# Fitting an antibody to a strand edge on BALH_2270

The surface we are looking at is the exposed edge of a β-strand, flanked by helices, with hydrophobic side chains lying among charged ones. It belongs to the UPF0457 protein BALH_2270 from Bacillus thuringiensis, and our binder is an antibody Fv. The structures and binding effects are all computed, so treat them as plausible estimates rather than measurements.

Here is the target: MLGIHVKKTKEELIISWQLAKITIPLRDVIEVTEDATYAGVEDTSAIRIGTAYGTTDRILIKTVKQNYVLFTTNKVSILNAINA

And here is the starting design: VH: QVQLQQSGPRLVRPSQTLSLTCAISGDSISSRWVVWSWIRQSPSRGLEWLGRTLPYSSGSNDYAVSVKSRITVNPDTSRNQFTLQLNSVTPEDTALYYCARRNLLFTDPPKFYWGQGTLVTVSS VL: QSALTQPASVSGSPGQSITISCTGTSSDLGGNTLVSWYQQHPDKAPKVLLYDDKKRPSGVSSRFSGSKSGNTASLTISGLQAEDQADYHCSSLLSNRTTVFGGGTKLTVL

Modelled complex:
């Protein structure tokens, strides 16, 4: 199992987990915030990336089309990639 | 420390264009994940969001429906500022105008900065 | 008039807790929105008290707390003090990237 990997290009965020890949245009991002719940259910319509079991951090990416919750052990690493 | 300094006319005649400037210090207009907005306040309507520009992401401005046909928000990277242009003003556009900064990431406190405000009267 | 509905005024005595409501449609304030609260003293620009429904910026007293349930957001001020006398505004960041405000609430401390 590999953790969540986030790459930022000039125009997109690219989120990879296992074999799955999600591409989000930067202009579609409304806000990046935290989900305080263990289960990642502050936004029950969000697509869940990663697994809640064994992870401590929940990053919620809100976009005009779809929201995503990322389950990770290292939010600092993901936020650094988002800011790259 | 981020500061937003506003300038522009205090009196505009009906049918003219209202133009205001917000100069930025302590930050860059092109900072990633930062949006720059205009908000106005009047006794009759309270606070009213007008629109925003996202210079870090090309071609991405959003405007309030109520002013969408008359408003333009323009970033100016060479002067590190952004402007509001509101066309065809009426006395209903009389208000205290604010520019504001918002970071879209939760890790950048304080998340919001406001300019000092510019009172604009639209009157013959 | 305003997209979000707030009471026009509320009052309380020093030491009490008060709550200010902010209500909208599901598209204006539902679960897919982010609510902020602002305090505004006379002749001053608004100051953010809460963002992302309940998060408090550094330097804002823990006496200010926020919540959101259904299409209603609430700002609670505990241990009311004289300097809390001000106007309070809610806003909502919508999923279409636009923002709407409430009509504002004047808080009087008696």
């Amino acid at each position: 199992m590999l953790g969540i990997h986030v790459k930022k290009t000039k125009e997109e965020l690219i989120i990879s987990w296992q074999l799955a890949k999600i591409t989000i245009p930067l202009r579609d991002v409304i806000e990046v915030t935290e989900d305080a719940t263990y289960a990642g259910v502050e936004d029950t319509s969000a697509i869940r990336i990663g697994t809640a079991y064994g992870t401590t951090d929940r990053i919620l990416i809100k976009t005009v089309k779809q929201n995503y919750v990322l389950f990770t052990t290292n939010k600092v690493s993901i936020l650094n990639a988002i800011n790259a | 420390q981020v500061q937003l300094q506003q300038s522009g006319p205090r009196l505009v005649r009906p049918s003219q264009t209202l133009s205001l400037t917000c100069a930025i210090s302590g930050d860059s207009i092109s900072s990633r994940w930062v949006v720059w907005s205009w908000i106005r306040q009047s006794p009759s309507r309270g606070l009213e969001w007008l629109g925003r520009t996202l210079p870090y992401s090309s071609g991405s401005n959003d405007y309030a429906v109520s002013v969408k046909s008359r408003i333009t928000v323009n970033p100016d990277t060479s002067r590190n500022q952004f402007t509001l242009q509101l066309n065809s003003v009426t006395p209903e556009d009389t208000a205290l105008y604010y520019c504001a900064r918002r970071n879209l990431l939760f890790t950048d406190p304080p998340k919001f900065y406001w300019g000092q405000g510019t009172l604009v009267t639209v009157s013959s | 008039q305003s997209a979000l509905t707030q009471p026009a005024s509320v009052s309380g005595s020093p030491g009490q807790s008060i709550t200010i409501s902010c209500t909208g449609t599901s598209s204006d304030l539902g679960g897919n929105t982010l609510v902020s609260w602002y305090q505004q003293h006379p002749d001053k620009a608004p100051k953010v008290l809460l963002y992302d429904d309940k998060k408090r910026p550094s330097g804002v007293s823990s006496r200010f707390s926020g919540s959101k349930s259904g299409n209603t957001a609430s700002l609670t001020i505990s241990g009311l003090q004289a300097e809390d006398q001000a106007d309070y505004h809610c806003s909502s960041l919508l999923s279409n990237r636009t923002t709407v405000f409430g009509g504002g609430t004047k808080l009087t401390v008696l």

H: and L: mark heavy- and light-chain residues, and target residues have no prefix. Numbering runs sequentially along each chain.

At the start, H:L104 and H:F106 in CDR-H3 form backbone hydrogen bonds with V32 on that strand. Next door, H:W33 in CDR-H1 rests against K8, L13, L26, V29 and I82. H:R102 and H:K111 form salt bridges with E31, while the light chain reaches I30, K62 and V64. We build each variant on the working design, the best so far, and compare the two.

## H:P55L/H:F106L/L:S95R

This combination is predicted to strengthen binding and becomes the working design. In CDR-L3, serine only grazes I30 and V64, whereas arginine lies against both and hydrogen-bonds to the T63 backbone. H:L106 keeps the V32 backbone bond but trades phenylalanine's packing on V32, T33, E34 and L79 for E31. H:55, in CDR-H2, makes no lasting contact either way. Arginine's reach may help, but we cannot separate the mutations.

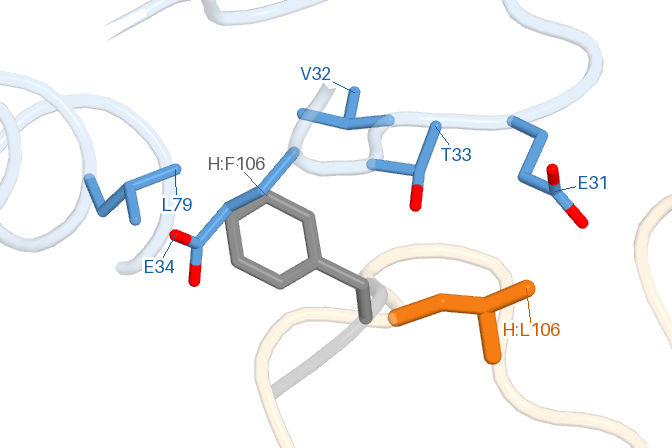
H:F106L is shown with the old side chain in gray, the new in orange, and target residues E31, V32, T33, E34 and L79 in blue. Throughout, dashed lines are the polar contacts of just the one model drawn; a bond that most other predictions lack is treated as absent in the text.

## H:L106N

Predicted affinity decreases. Asparagine keeps the backbone bond, touches T33 and hydrogen-bonds to E34, but gives up leucine's packing against E31. H:W33 also loses K8 and L13. The new polar contact apparently does not repay the lost packing.

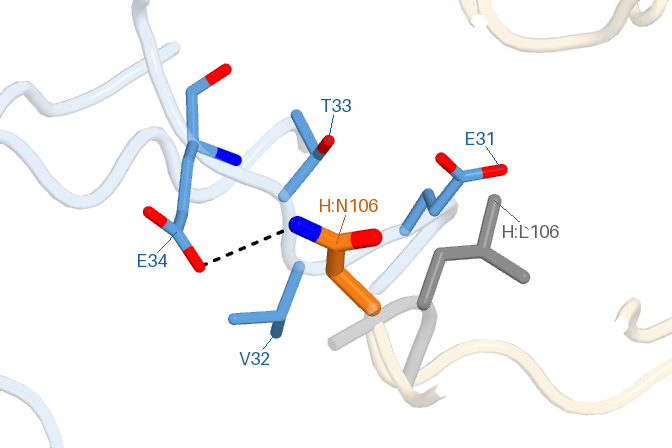
H:L106N is shown beside target residues E31, V32, T33 and E34.

## L:R95L

This mutation is computed to be unfavorable. Leucine still meets V64, but loses I30 and has no side-chain donor for the T63 backbone. That suggests the site rewards arginine's length and polar tip over hydrophobicity alone.

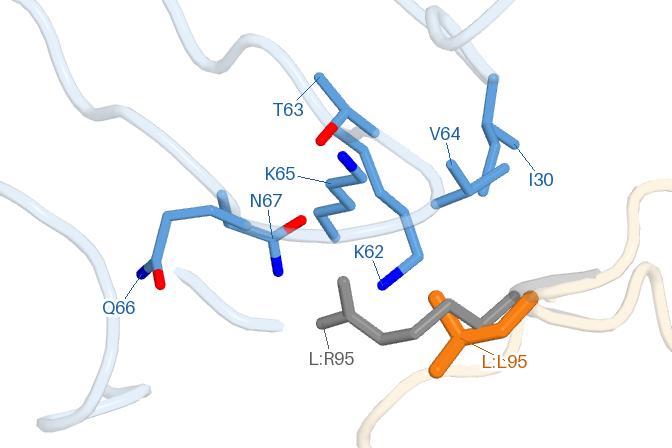
L:R95L appears with target residues including I30, T63 and V64.

## H:W33E/H:R102Y/L:R95V

Predicted affinity falls sharply. These mutations remove the tryptophan from its hydrophobic patch, the arginine paired with E31, and the arginine reaching T63. The resulting pose is too uncertain for us to read new contacts, and we cannot divide the blame.

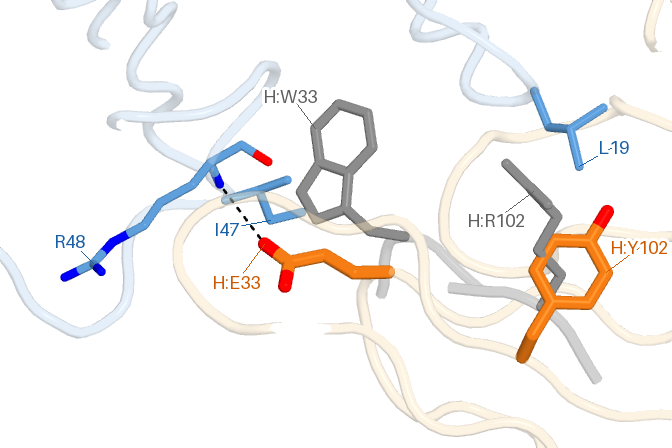
H:W33E/H:R102Y is shown with the old binder laid onto the new pose, near target residues L19, I47 and R48.

## H:W33Y/H:R102H

This pair is predicted to be strongly deleterious, again without a reliable pose. Tyrosine is smaller than the tryptophan spanning L26, V29 and I82, and histidine, mostly uncharged, is a poor substitute in the E31 salt bridge. Either change could be responsible.

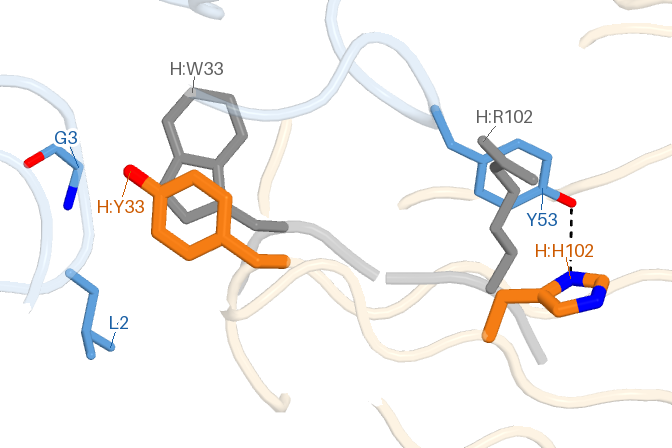
H:W33Y/H:R102H is shown with the old binder overlaid on the new pose, near target residues L2, G3 and Y53.

## L:L34E

The change is predicted to be neutral, and we keep leucine. That CDR-L1 leucine lies against E31 and K62. Glutamate retains only E31 and puts like charges together. New contacts nearby, including a backbone hydrogen bond from L:T33 to K62, may offset the expected repulsion.

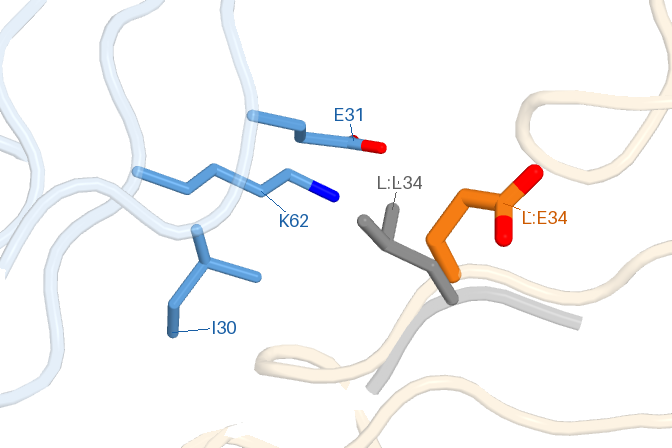
L:L34E appears beside target residues I30, E31 and K62.

## H:S60Y/H:L105Y

Together these are predicted to weaken binding. H:60, in CDR-H2, only skims R27 with either side chain. At H:105, tyrosine keeps leucine's contacts with V32 and N83, adds L79 and hydrogen-bonds to E34. Meanwhile H:W33 loses K8 and L13, so the larger ring may gain its contacts by shifting the rest of the antibody.

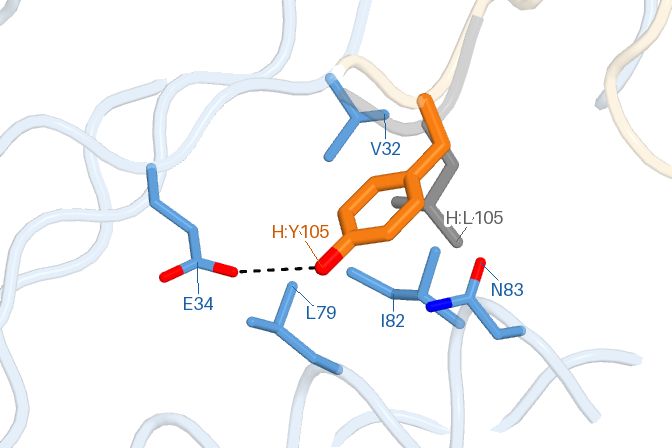
H:L105Y is shown among target residues V32, E34, L79, I82 and N83.

## H:R102K/H:L104I

Predicted affinity increases, and both CDR-H3 mutations join the working design. Isoleucine keeps I30 and the V32 backbone bond while adding V29. Lysine only brushes E31, so arginine's salt bridge appears dispensable here. In CDR-H2, H:S57 and H:S58 gain hydrogen bonds to E11. The antibody may sit better overall, though neither mutation is tested alone.

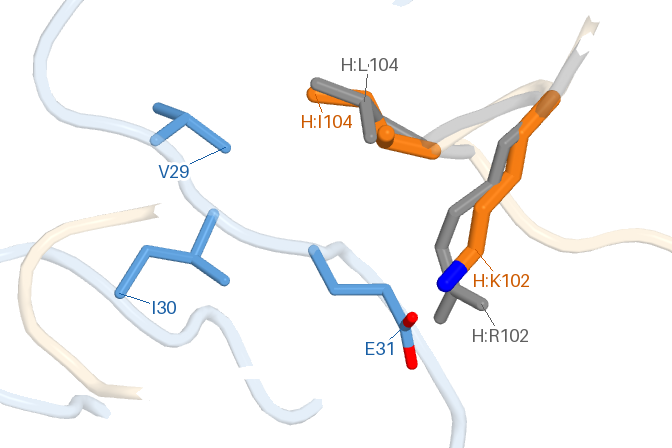
H:R102K/H:L104I appears with target residues V29, I30 and E31.

## L:N32L/L:T33N/L:P57A

This set is computed to be unfavorable. In CDR-L1, leucine cannot make the hydrogen bond from L:N32 to N67, and L:N33 loses threonine's faint contact with K62. L:57, in CDR-L2, has no stable contact before or after. The bond from L:D52 to target T33 also disappears, so lost polar contacts are a plausible cause.

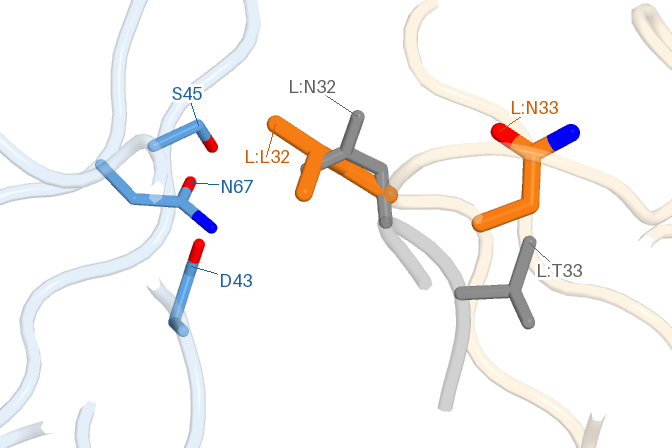
L:N32L/L:T33N is shown near target residues D43, S45 and N67.

## H:D108S/L:T33N

These mutations are predicted to be deleterious. In CDR-H3, serine grazes E34 where aspartate has no lasting contact, and L:N33 again loses the light touch on K62. Those small changes explain little, although farther away H:R32 lets go of N83 and A84.

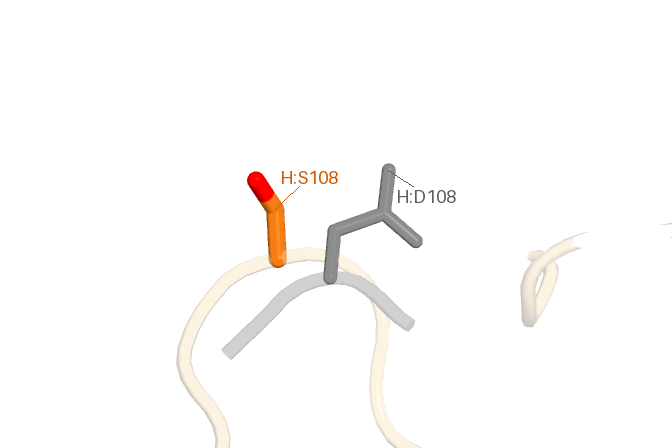
H:D108S is shown with no target residue close enough to draw.

## H:L105V

Valine is predicted to be beneficial, and we carry it forward. Leucine touches V32, I82 and N83, while valine touches only V32, so the contacts do not explain the gain. Perhaps a compact, β-branched residue favors the extended backbone that its neighbors use to pair with the strand. That would also fit the earlier result with tyrosine.

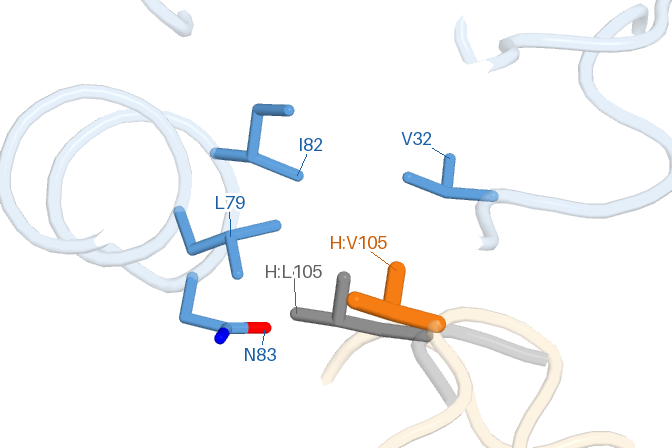
H:L105V appears with target residues V32, L79, I82 and N83.

## H:R32Y/H:W33S/H:L106Y

This variant is predicted to weaken binding greatly. H:Y32 rests on K8 but loses arginine's hold on A84. H:S33 reaches only N83, abandoning tryptophan's contacts with K8, L26, V29 and I82. H:Y106 adds T33 and a hydrogen bond to E31. Uncovering the hydrophobic patch is a likely cost, though the other mutations may contribute.

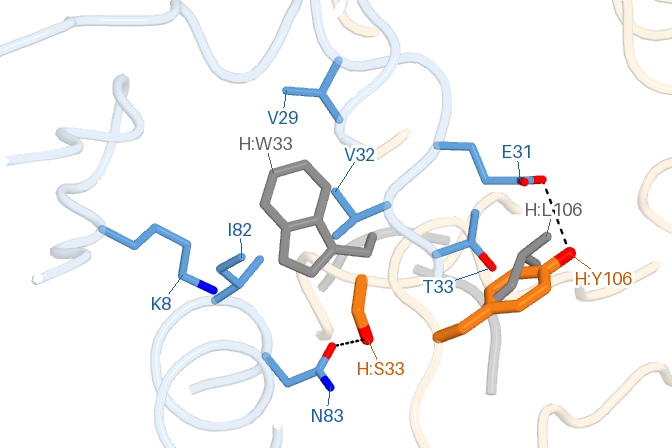
H:W33S/H:L106Y is shown with target residues including K8, V29, E31, T33, I82 and N83.

## H:I104Y

Here we see a large drop in predicted affinity. Tyrosine preserves the I30 contact and the V32 backbone bond but loses V29. CDR-H2 contacts change too, with H:Y56 leaving L26 and H:S57 leaving E11. Since leucine and isoleucine are both accommodated, the ring is probably a poor shape for this space.

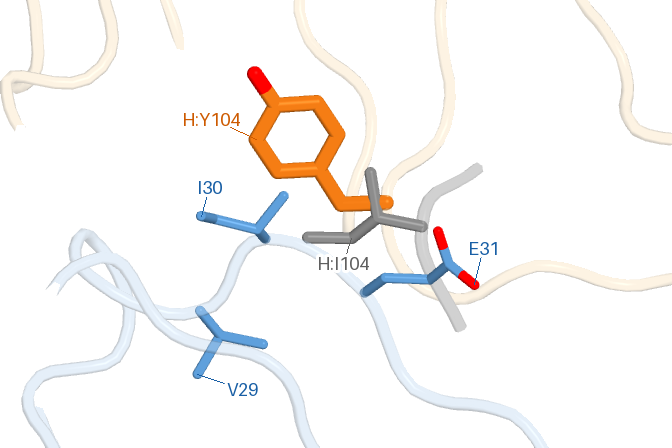
H:I104Y appears beside target residues V29, I30 and E31.

## H:R32E/H:S60G/H:L106S

The combination is computed to be unfavorable. H:E32 turns a like-charge encounter with K8 into a salt bridge, but loses A84. H:G60 drops a marginal contact with R27, and H:S106 exchanges packing on E31 for hydrogen bonds to T33 and the V32 backbone. Better charge pairing does not seem to outweigh what is lost.

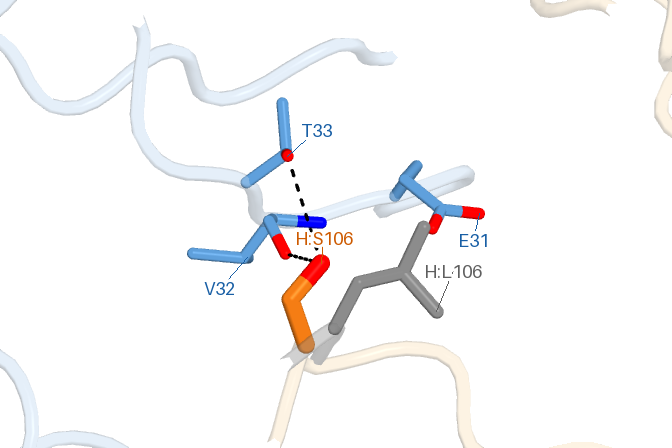
H:L106S is shown with target residues E31, V32 and T33.

## H:G59L

Predicted affinity is essentially unchanged, so glycine stays. Both residues merely brush R27 from CDR-H2. H:S58 gains hydrogen bonds to R27 as H:S57 loses its bond to E11, which may be an even trade.

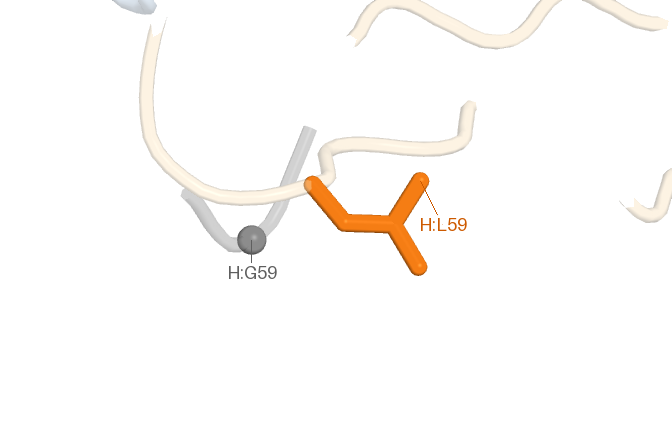
H:G59L appears with no target residue near enough to draw.

## H:L106Y

On its own, this mutation is predicted to be deleterious. Tyrosine keeps leucine's contacts, adds T33 and hydrogen-bonds to E31. Across the interface, however, H:Y56 loses L26 and H:S58 loses E11. We can infer that accommodating the ring disturbs the seating of CDR-H2.

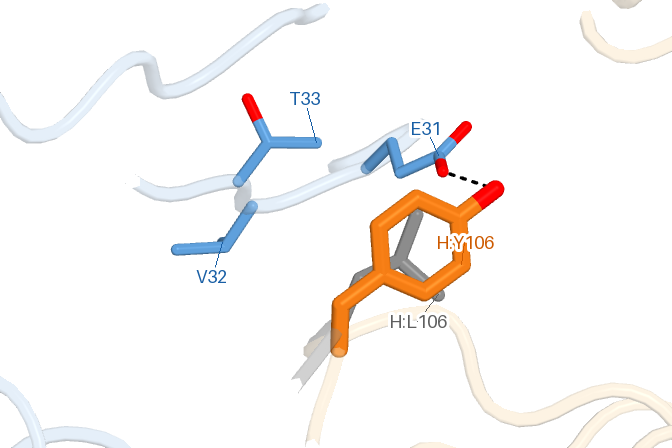
H:L106Y is shown beside target residues E31, V32 and T33.

## H:S57T/L:D52R

This pair is predicted to be neutral and is not adopted. Threonine keeps serine's contacts with E11, L26 and R27 and adds a bond to the K10 backbone. In CDR-L2, arginine replaces aspartate's repulsion from E31 with a salt bridge, but gives up the T33 hydrogen bond. H:I104 also loses V29 and I30, possibly canceling the gains.

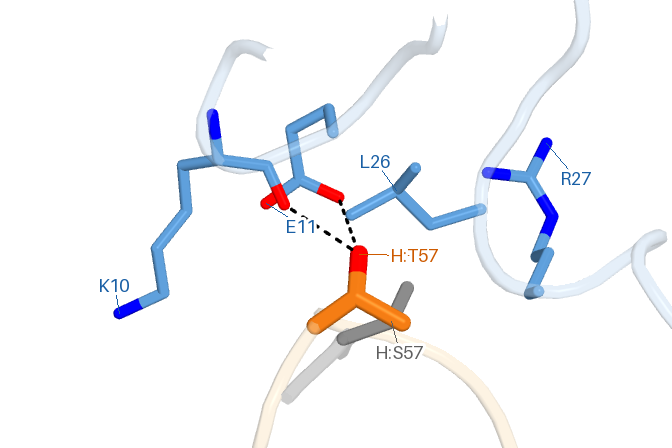
H:S57T appears among target residues K10, E11, L26 and R27.

## H:R52F/L:K55H

Computed binding stays about level, and the working design stands. In CDR-H2, phenylalanine loses arginine's slight contact with R27. In CDR-L2, histidine loses lysine's hydrogen bonds to T33 and the E34 backbone. Those bonds may be worth little, perhaps because water can replace them.

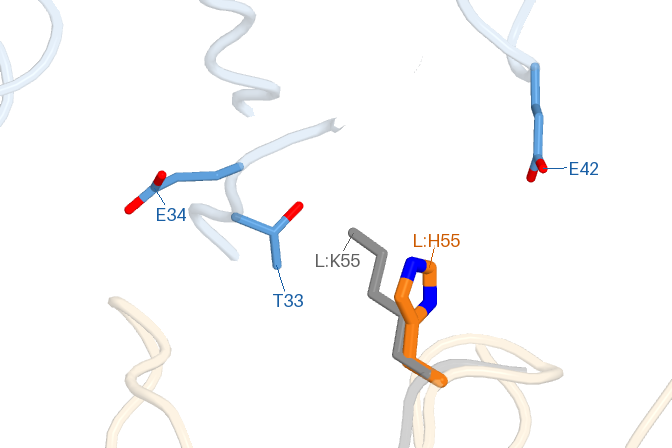
L:K55H is shown with target residues T33, E34 and E42.

## H:P55L/H:R102K/H:L104I/H:L105V/H:F106L/L:S95R

These accumulated mutations give our best design, which is predicted to bind far better than the start and has a confidently modelled interface.

Its sequence is: VH: QVQLQQSGPRLVRPSQTLSLTCAISGDSISSRWVVWSWIRQSPSRGLEWLGRTLLYSSGSNDYAVSVKSRITVNPDTSRNQFTLQLNSVTPEDTALYYCARKNIVLTDPPKFYWGQGTLVTVSS VL: QSALTQPASVSGSPGQSITISCTGTSSDLGGNTLVSWYQQHPDKAPKVLLYDDKKRPSGVSSRFSGSKSGNTASLTISGLQAEDQADYHCSSLLRNRTTVFGGGTKLTVL

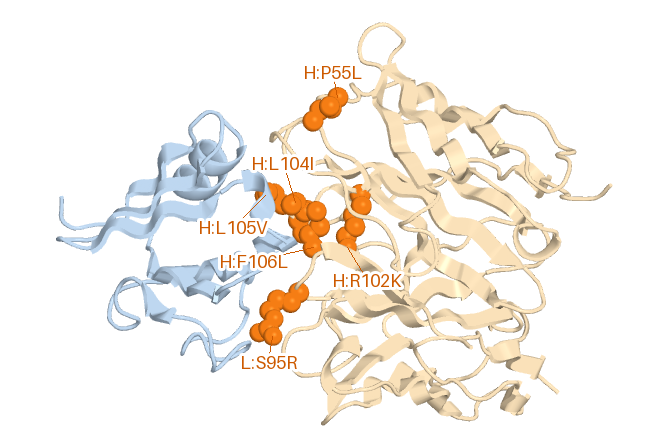
The whole final complex shows the target in pale blue and the binder in pale orange, with side chains that differ from the start as orange spheres.

So what does this target want? The predictions favor a CDR-H3 that pairs its backbone with V32 and carries aliphatic side chains: isoleucine at H:104 against V29 and I30, a compact valine at H:105, and leucine at H:106 along E31. Every variant with tyrosine in this stretch fares worse, as do those with a small polar residue at H:106.

Beside the strand, the predictions favor tryptophan at H:33 over L26, V29 and I82. Every variant replacing it loses greatly in predicted affinity, although each carries other mutations too. At L:95, near T63 and V64, arginine is preferred to leucine. The favored design also keeps CDR-H2 against E11 and L26, while H:59, L:34 and L:55 appear more tolerant.

Finally, the predictions caution against adding a hydrogen bond or salt bridge at the expense of packing. On this surface, they favor the side chain that lets the neighboring loops stay seated.